Mutating a minibinder against GlcG protein

The target was GlcG protein.

Target sequence: MEPPLMFSKPSRLFIVVAAFFTAHAAAQSPASAPIPEQLPYDIPYGAPITLAQARTAITAAEAEARRRNWKYAIVVVDSGGNLVSCDKMDGTQLASTEIAEAKARASVRFRRQTKDMQNAINNGATGNLSIPGILAGEGGIPIVVGGQLIGAIGTSGGAGVQDSVIAAAGAAAIR

Starting binder sequence: MLSRAEKVEEIAEMFANNPKVKSARILNEFAEGGEDPVLEYETQSGSLIMVELTDKIIEVLLKLQ

Backbone model:
């Protein structure tokens, strides 16, 4: 994989980030990295996840939340980003449903965990703050079956690492 | 030295004052138990973006000023 960022040189990425905000010293991106031969995140979209599969994922995520005495909003969207199923466990805060839905949609649209989007910004890729549909936070995980992306699960109700635990339990239930 | 709540408010104002941002708000602003607030902003083109305001993200965003 690519080497870490150089620390001393402003880059053209810095200029692009400044178009959304006034110019500041931005985190450096890797300079002179080789052009990869493979596209990143190149999982083909498949047929939409079924309602039965979505219910299986949500049931597993809820079981994990109950085992831990956590309360969660859990959303599954299909490969087109359409809502398939949503459970809000009793006592979950009201914002969690819309945040969970946003996590699921971002995850399917960008074919990656929403944690990857957060980590990119943590590491200085602040141009991502201008990309429509990004959600920089843990808890969105693509659901991949047979090498095809059929949907995503999104969860909200706790700290980001707790959200990831619940989302992973749900995603792992689908084969 | 700003408290975490004051930093979150400053970030919300920074985004709300950006001319490419139509509106900004904080979700989970009163969350208990270690949940992070979520910055939600709408671009002038109508796109929504969400960012969980962890301590690390707060640090990154405040440096953009």
């Amino acid at each position: 994989m690519e080497p870490p960022l150089m620390f001393s040189k402003p880059s053209r990425l810095f200029i692009v980030v400044a178009a959304f905000f006034t110019a500041h010293a931005a985190a450096q991106s890797p300079a002179s990295a080789p052009i990869p031969e493979q596209l990143p995140y190149d999982i083909p979209y498949g047929a939409p996840i079924t309602l039965a599969q979505a219910r299986t994922a949500i049931t597993a995520a809820e079981a994990e939340a109950r085992r831990r005495n956590w309360k969660y909003a859990i959303v599954v969207v299909d490969s087109g980003g359409n809502l398939v199923s949503c459970d809000k466990m009793d006592g979950t805060q009201l914002a969690s449903t819309e945040i969970a839905e946003a996590k699921a949609r971002a995850s399917v649209r960008f074919r990656r965990q929403t944690k990857d989007m957060q980590n990119a910004i943590n590491n200085g890729a602040t141009g991502n703050l201008s990309i429509p549909g990004i959600l920089a936070g843990e808890g969105g995980i693509p659901i991949v079956v047979g090498g095809q992306l059929i949907g995503a699960i999104g969860t909200s109700g706790g700290a980001g690492v707790q959200d990831s635990v619940i989302a992973a339990a749900g995603a792992a239930a689908i084969r | 030295m700003l408290s975490r709540a004051e930093k979150v408010e400053e970030i919300a104002e920074m985004f709300a004052n950006n001319p490419k941002v139509k509106s900004a708000r904080i979700l989970n602003e009163f969350a208990e138990g270690g949940e992070d607030p979520v910055l939600e902003y709408e671009t002038q083109s109508g796109s929504l973006i969400m960012v969980e305001l962890t301590d690390k993200i707060i640090e990154v965003l405040l440096k953009l000023q």

Every structure and binding outcome here came from prediction, and nothing was measured.

The first design made Lys63Leu in the binder's second helix, where the lysine had no steady contact with the target. Applied to this binder, the mutation was predicted to be neutral for binding. The leucine found no partner either, which probably explained why removing the charge mattered so little. The starting sequence remained the running best.

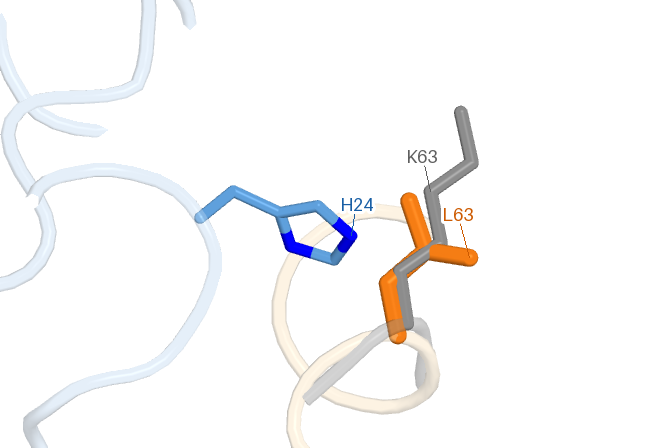
Lys63Leu is shown near target His24, with the old side chain in gray, the new one in orange and the target in blue. Here and below, any dashes link polar atoms that lie close in one sampled model; the text goes by what most predictions agree on, which may be fewer bonds.

Next came Thr54Gln + Ile57Ser. Loop residue Thr54 had only grazed target Gln118 and Asn122, while Ile57, in the second helix, had rested against target Ile121 and Asn122. The predicted call was far worse, and the pair was dropped. No reliable bound arrangement emerged. A small polar serine may have left target Ile121 without hydrophobic cover, though Thr54Gln could also have contributed.

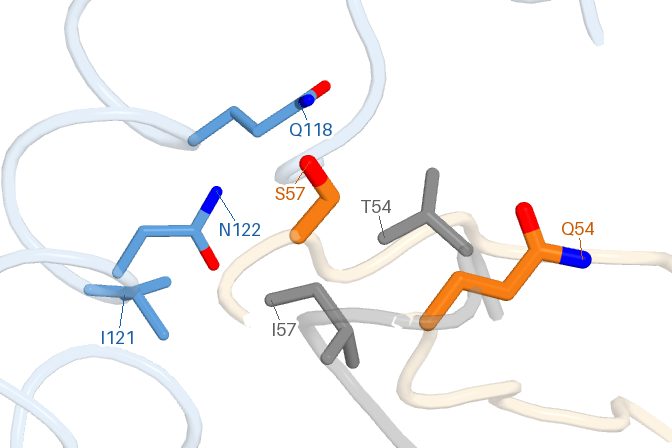
Ile57Ser and Thr54Gln are shown with target Gln118, Ile121 and Asn122.

Val21Ile + Val51Thr changed a loop valine lying against target Phe20 and a third-strand valine lying against target Ala136. The pair rendered the binder less potent in the prediction and was not kept. Ile21 had no lasting contact, Thr51 touched target Leu129 and Ala136, and binder Ile57 slipped off target Asn122. Putting a hydroxyl between nonpolar side chains was a plausible cost, but could not be separated from the loop change.

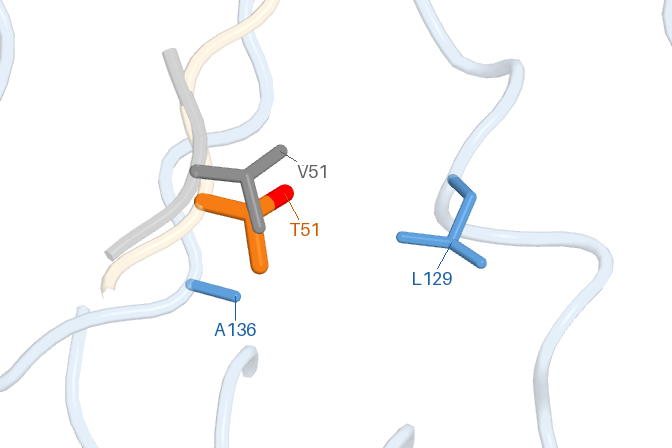
Val51Thr is shown with target Leu129 and Ala136.

Thr54Ser + Val60Glu altered the threonine that brushed target Gln118 and Asn122, plus a second-helix valine that sat against Asn122. This seemed to diminish predicted affinity sharply, so the running best stood. The binder could not be placed with confidence. One possibility was that glutamate, which is costly to strip of water, fitted poorly where the valine had packed.

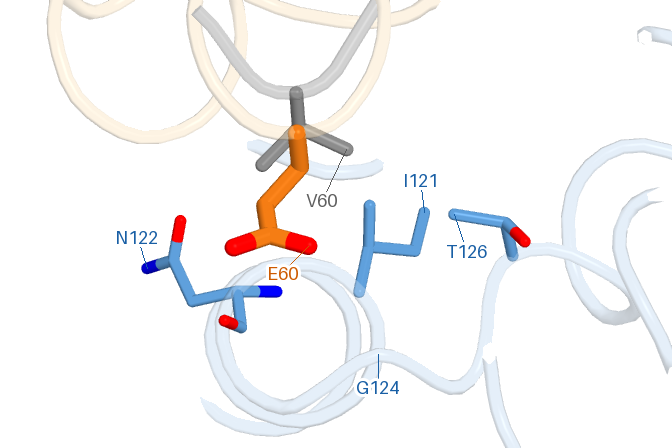
Val60Glu is shown with target Ile121, Asn122, Gly124 and Thr126.

Val38Trp enlarged a second-strand residue that had touched target Ile99. It was predicted to be neutral for binding and was not adopted. The tryptophan spread over target Ile99, Lys103, Leu135 and Gly137, but binder Glu52 lost its salt bridge to Lys103 and its packing against Gly137. The gains and losses may have cancelled.

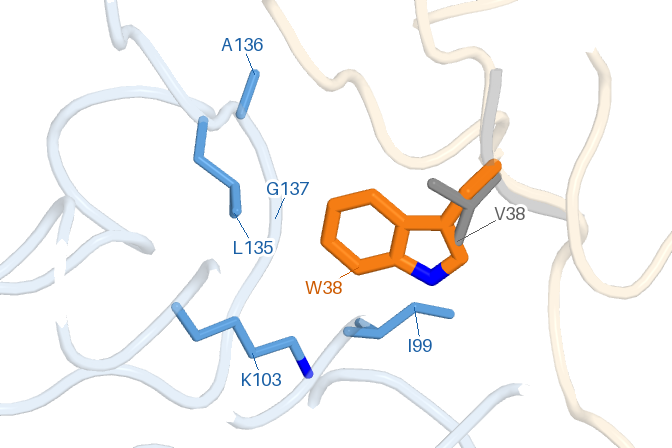
Val38Trp is shown with target Ile99, Lys103, Leu135, Ala136 and Gly137.

In Ala12Leu + Glu40Lys, the first-helix alanine had made no steady contact, and the second-strand glutamate had sat close to another negative charge, target Glu98. The computed call was better, and this design became the running best. Lys40 formed a salt bridge with Glu98, while Leu12 stayed out of the interface. Turning repulsion into attraction was the likeliest explanation, although neither mutation was tried alone.

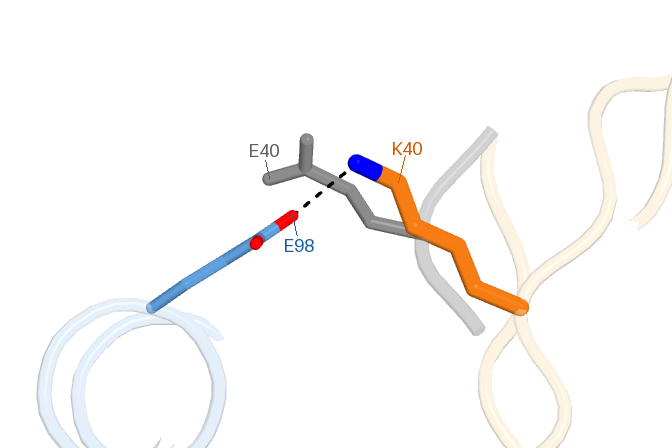
Glu40Lys is shown with target Glu98.

Glu35Asp + Val38Gln shortened a loop residue lying on target Gly158 and replaced the valine on target Ile99. The pair rendered the binder less potent, as modelled, and was set aside. Both new residues kept those partners, but the salt bridge from binder Glu52 to target Lys103 disappeared. Unlike tryptophan, glutamine added no packing that might have offset that loss, and its amide was perhaps a poor neighbour for Ile99.

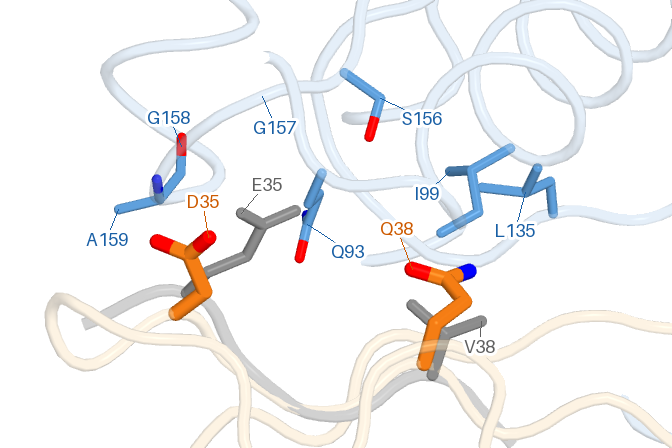
Glu35Asp and Val38Gln are shown with target residues including Gln93, Ile99 and Gly158.

Glu29Gln + Ile49Leu involved a loop residue with no regular partner and a third-strand residue nestled against target Ser130, Ile131 and Ile134. It seemed to leave predicted affinity intact, and the running best did not change. Leu49 kept the same neighbours, suggesting that either aliphatic shape fitted. Binder Glu35 picked up a hydrogen bond to target Gln93 without evident benefit.

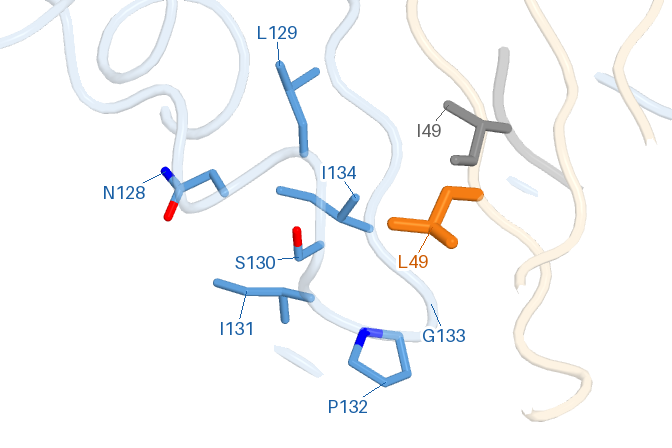
Ile49Leu is shown with the target stretch from Asn128 to Ile134.

Lys20Gln + Glu52Lys followed. In the running best, loop residue Lys20 had no stable contact. Glu52, on the third strand, had a salt bridge to target Lys103, a backbone hydrogen bond with Ala136 and packing against Gly137, but also lay near the negative Asp163. Applied to this binder, the pair was predicted to be strongly detrimental, and it was discarded. Gln20 remained unengaged. Lys52 kept the backbone bond and gained a salt bridge to target Asp163 and a hydrogen bond to the Gly158 backbone, yet now faced the positive Lys103. That repulsion may have outweighed the new attractions.

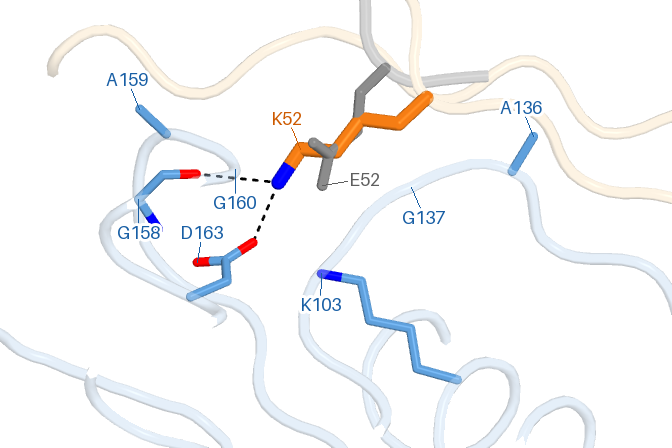
Glu52Lys is shown with target residues including Lys103, Ala136, Gly158 and Asp163.

Arg25Lys swapped a first-strand arginine that by then only skimmed target Glu98. The predicted call was no difference, and the arginine stayed. Lys25 made no persistent contact. With binder Lys40 already paired to Glu98, there was probably little to lose from this conservative change.

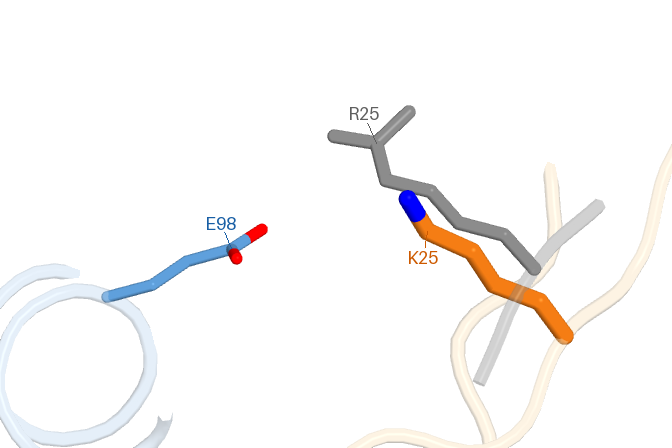
Arg25Lys is shown with target Glu98.

Val38Lys + Lys40Gly replaced the valine on target Ile99 and the lysine paired with target Glu98. It rendered the binder far less potent by prediction and went no further. No trustworthy complex was obtained, so any explanation was tentative. Glycine could not make the salt bridge and tends to destabilize strands, while Lys38 would have brought positive charge near target Ile99 and Lys103.

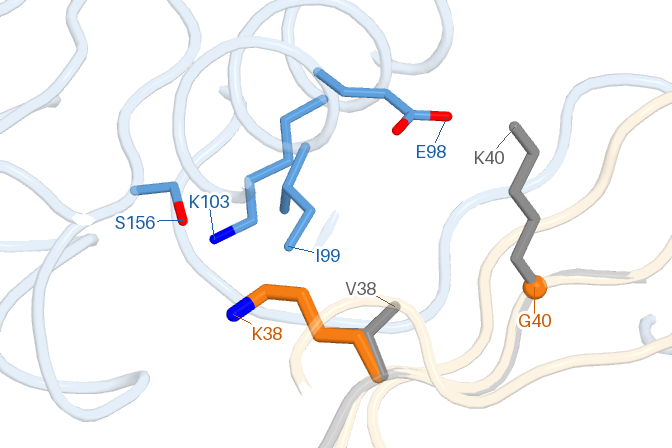
Val38Lys and Lys40Gly are laid onto the earlier design's pose, with target Glu98, Ile99, Lys103 and Ser156.

Val38Ile + Glu52Asn again changed the valine on target Ile99, this time with the glutamate bridging to target Lys103. It seemed to diminish computed affinity greatly and was rejected. Ile38 still touched Ile99, and Asn52 retained the backbone bond to target Ala136, but the salt bridge was gone. Binder Val51 also shifted from target Ala136 to Leu129, and binder Leu64 left target Thr126. Losing the charge pair with little compensating packing was a likely contributor.

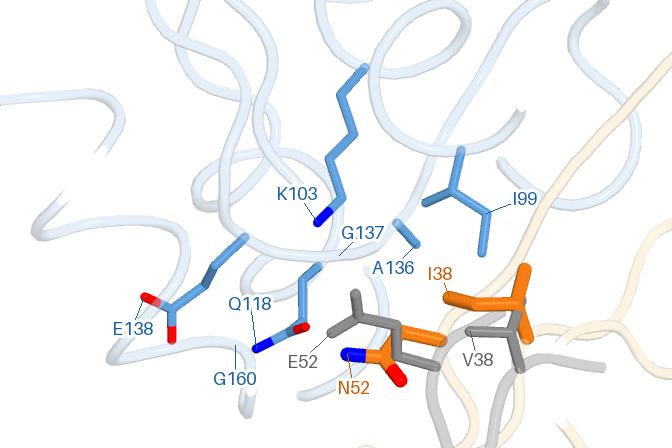
Glu52Asn and Val38Ile are shown with target residues including Ile99, Lys103, Ala136 and Gly137.

Arg25Asn + Leu61Phe changed the arginine at the fringe of target Glu98 and a second-helix leucine resting on target Leu129. The pair was predicted to be highly detrimental to binding and was not carried forward. Asn25 had no steady partner, Phe61 still met Leu129, and binder Leu64 lost target Thr126. The bulkier ring might have nudged the helix, but the contacts did not explain so large a drop.

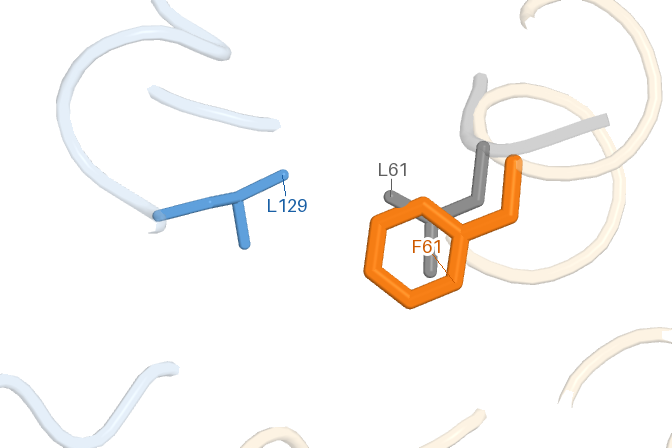
Leu61Phe is shown with target Leu129.

Ser47Gly + Val51Ile both fell in the third strand, where the serine had leaned on target Pro132 and the valine on target Ala136. The modelled call was better, making this the running best. Ile51 reached target Leu129 as well as Ala136. Gly47 hardly met Pro132, but binder Ile49 now packed there, and binder Glu35 hydrogen-bonded to target Gln93. Threonine at 51 had earlier reached the same partners in a design that fared worse, so any benefit from isoleucine probably lay in its nonpolar bulk. The glycine may have helped too.

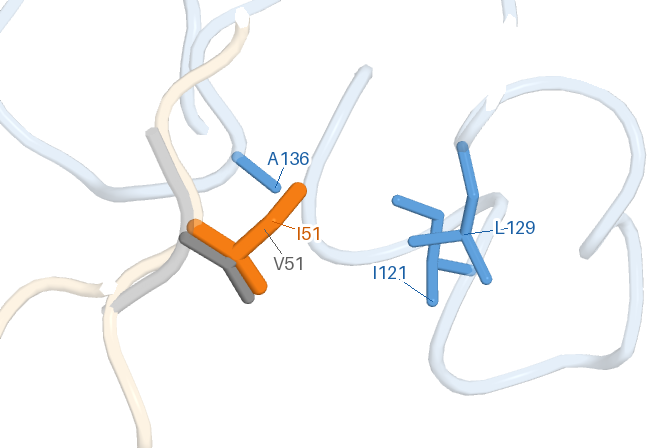
Val51Ile is shown with target Ile121, Leu129 and Ala136.

Ile57Lys + Leu64Tyr altered the second helix, where Ile57 had contacted target Ile121 and Asn122, and Leu64 had contacted target Thr126. This seemed to diminish expected affinity severely, and the running best stood. Lys57 hydrogen-bonded to target Gln118 and lay against Ile121 and Ala136, while Tyr64 stayed on Thr126. Partly burying a charge may have cost more than the hydrogen bond returned, though the larger tyrosine could have shared the blame.

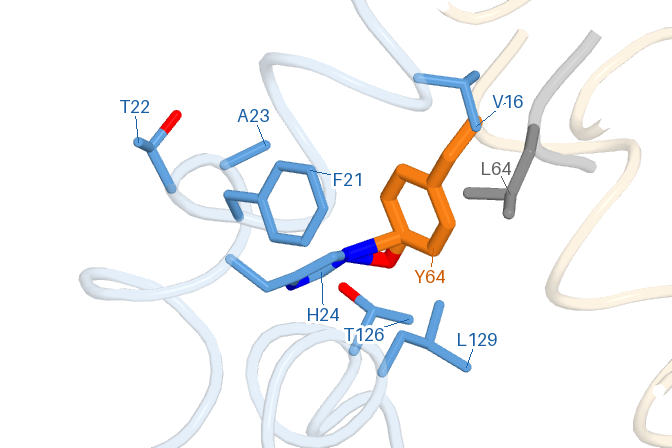
Leu64Tyr is shown with target residues including Phe21, Thr126 and Leu129.

Ile51Thr + Glu52His replaced the isoleucine spanning target Leu129 and Ala136 and the glutamate paired with target Lys103. Applied to this binder, it was predicted to be detrimental, and neither mutation was kept. Thr51 touched only Ala136, while His52 held the backbone bond and both packed against and hydrogen-bonded to Lys103. Reduced hydrophobic contact and the trade of a salt bridge for a hydrogen bond were both plausible causes.

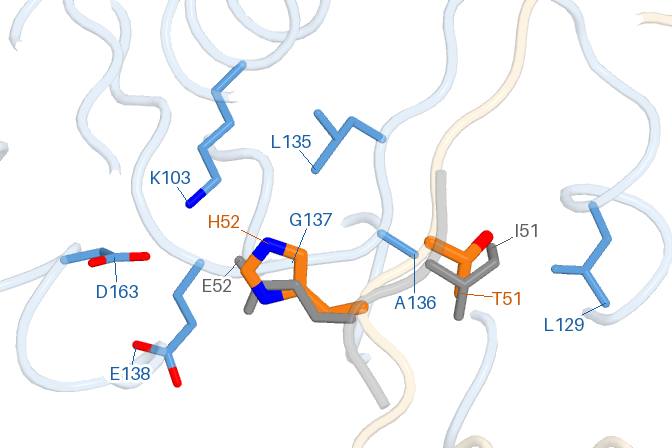
Glu52His and Ile51Thr are shown with target residues including Lys103, Leu129 and Ala136.

Ile57Met changed only the helix residue that sat against target Ile121 and Asn122. The predicted call was better, and it became the running best. Met57 packed against Ile121 alone, so extra partners did not explain the gain. Its flexible, unbranched chain may have fitted more comfortably in the helix and against Ile121, while keeping the nonpolar character that serine and lysine had given up.

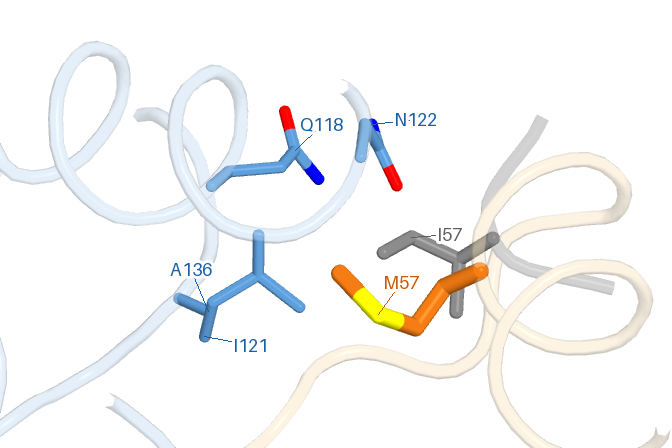
Ile57Met is shown with target Gln118, Ile121, Asn122 and Ala136.

Phe30His + Leu48Ile changed a loop residue without a steady partner and a third-strand residue whose backbone hydrogen-bonded to that of target Gly133. It rendered the binder neither more nor less potent in the prediction and was left out. His30 stayed unengaged and Ile48 kept the bond, as expected for a main-chain interaction. Binder Asn28 lost its hydrogen bond to target Gln93 at no apparent cost.

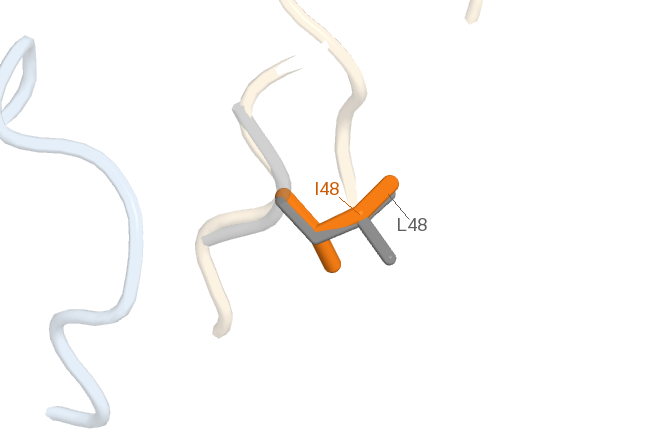
Leu48Ile is shown with no target residue near enough to draw.

The best design overall carried Ala12Leu + Glu40Lys + Ser47Gly + Val51Ile + Ile57Met. It was predicted to bind far better than the starting binder, and its interface was modelled with confidence.

Final binder sequence: MLSRAEKVEEILEMFANNPKVKSARILNEFAEGGEDPVLKYETQSGGLIMIELTDKMIEVLLKLQ

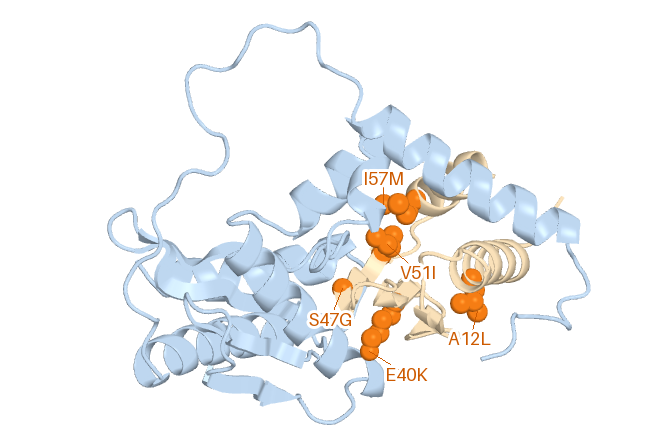
The whole final complex is shown with the target in pale blue, the binder in pale orange and side chains that differ from the start as orange spheres.

Taken together, the predictions favored a binder whose third strand paired with the target backbone, through binder Leu48, Met50 and Glu52 to target Gly133, Ile134 and Ala136. Nonpolar side chains lined that pairing, with Ile49 against target Ser130 to Pro132, Met50 against target Glu98, Ala102 and Leu135, and Ile51 against target Leu129 and Ala136. On the second helix, they favored methionine at 57 against target Ile121, with Val60, Leu61 and Leu64 retained against target Asn122, Leu129 and Thr126. Binder Leu27 and Val38 covered target Ile99, and tryptophan was tolerated at 38. The starting contacts with target Phe20 and Phe21 were absent from the final model.

The favored charges were a lysine at binder position 40 facing target Glu98 and a glutamate at 52 facing target Lys103, even with target Asp163 nearby. The predictions went against designs that replaced either of those, put polar or charged residues at 38, 51, 57 or 60, or put aromatic rings at 61 or 64. Each of those warnings came from paired mutations, so none was pinned to a single position. Added contacts alone did not reliably improve predicted binding, which tended to favor matched charges and nonpolar side chains against nonpolar surface.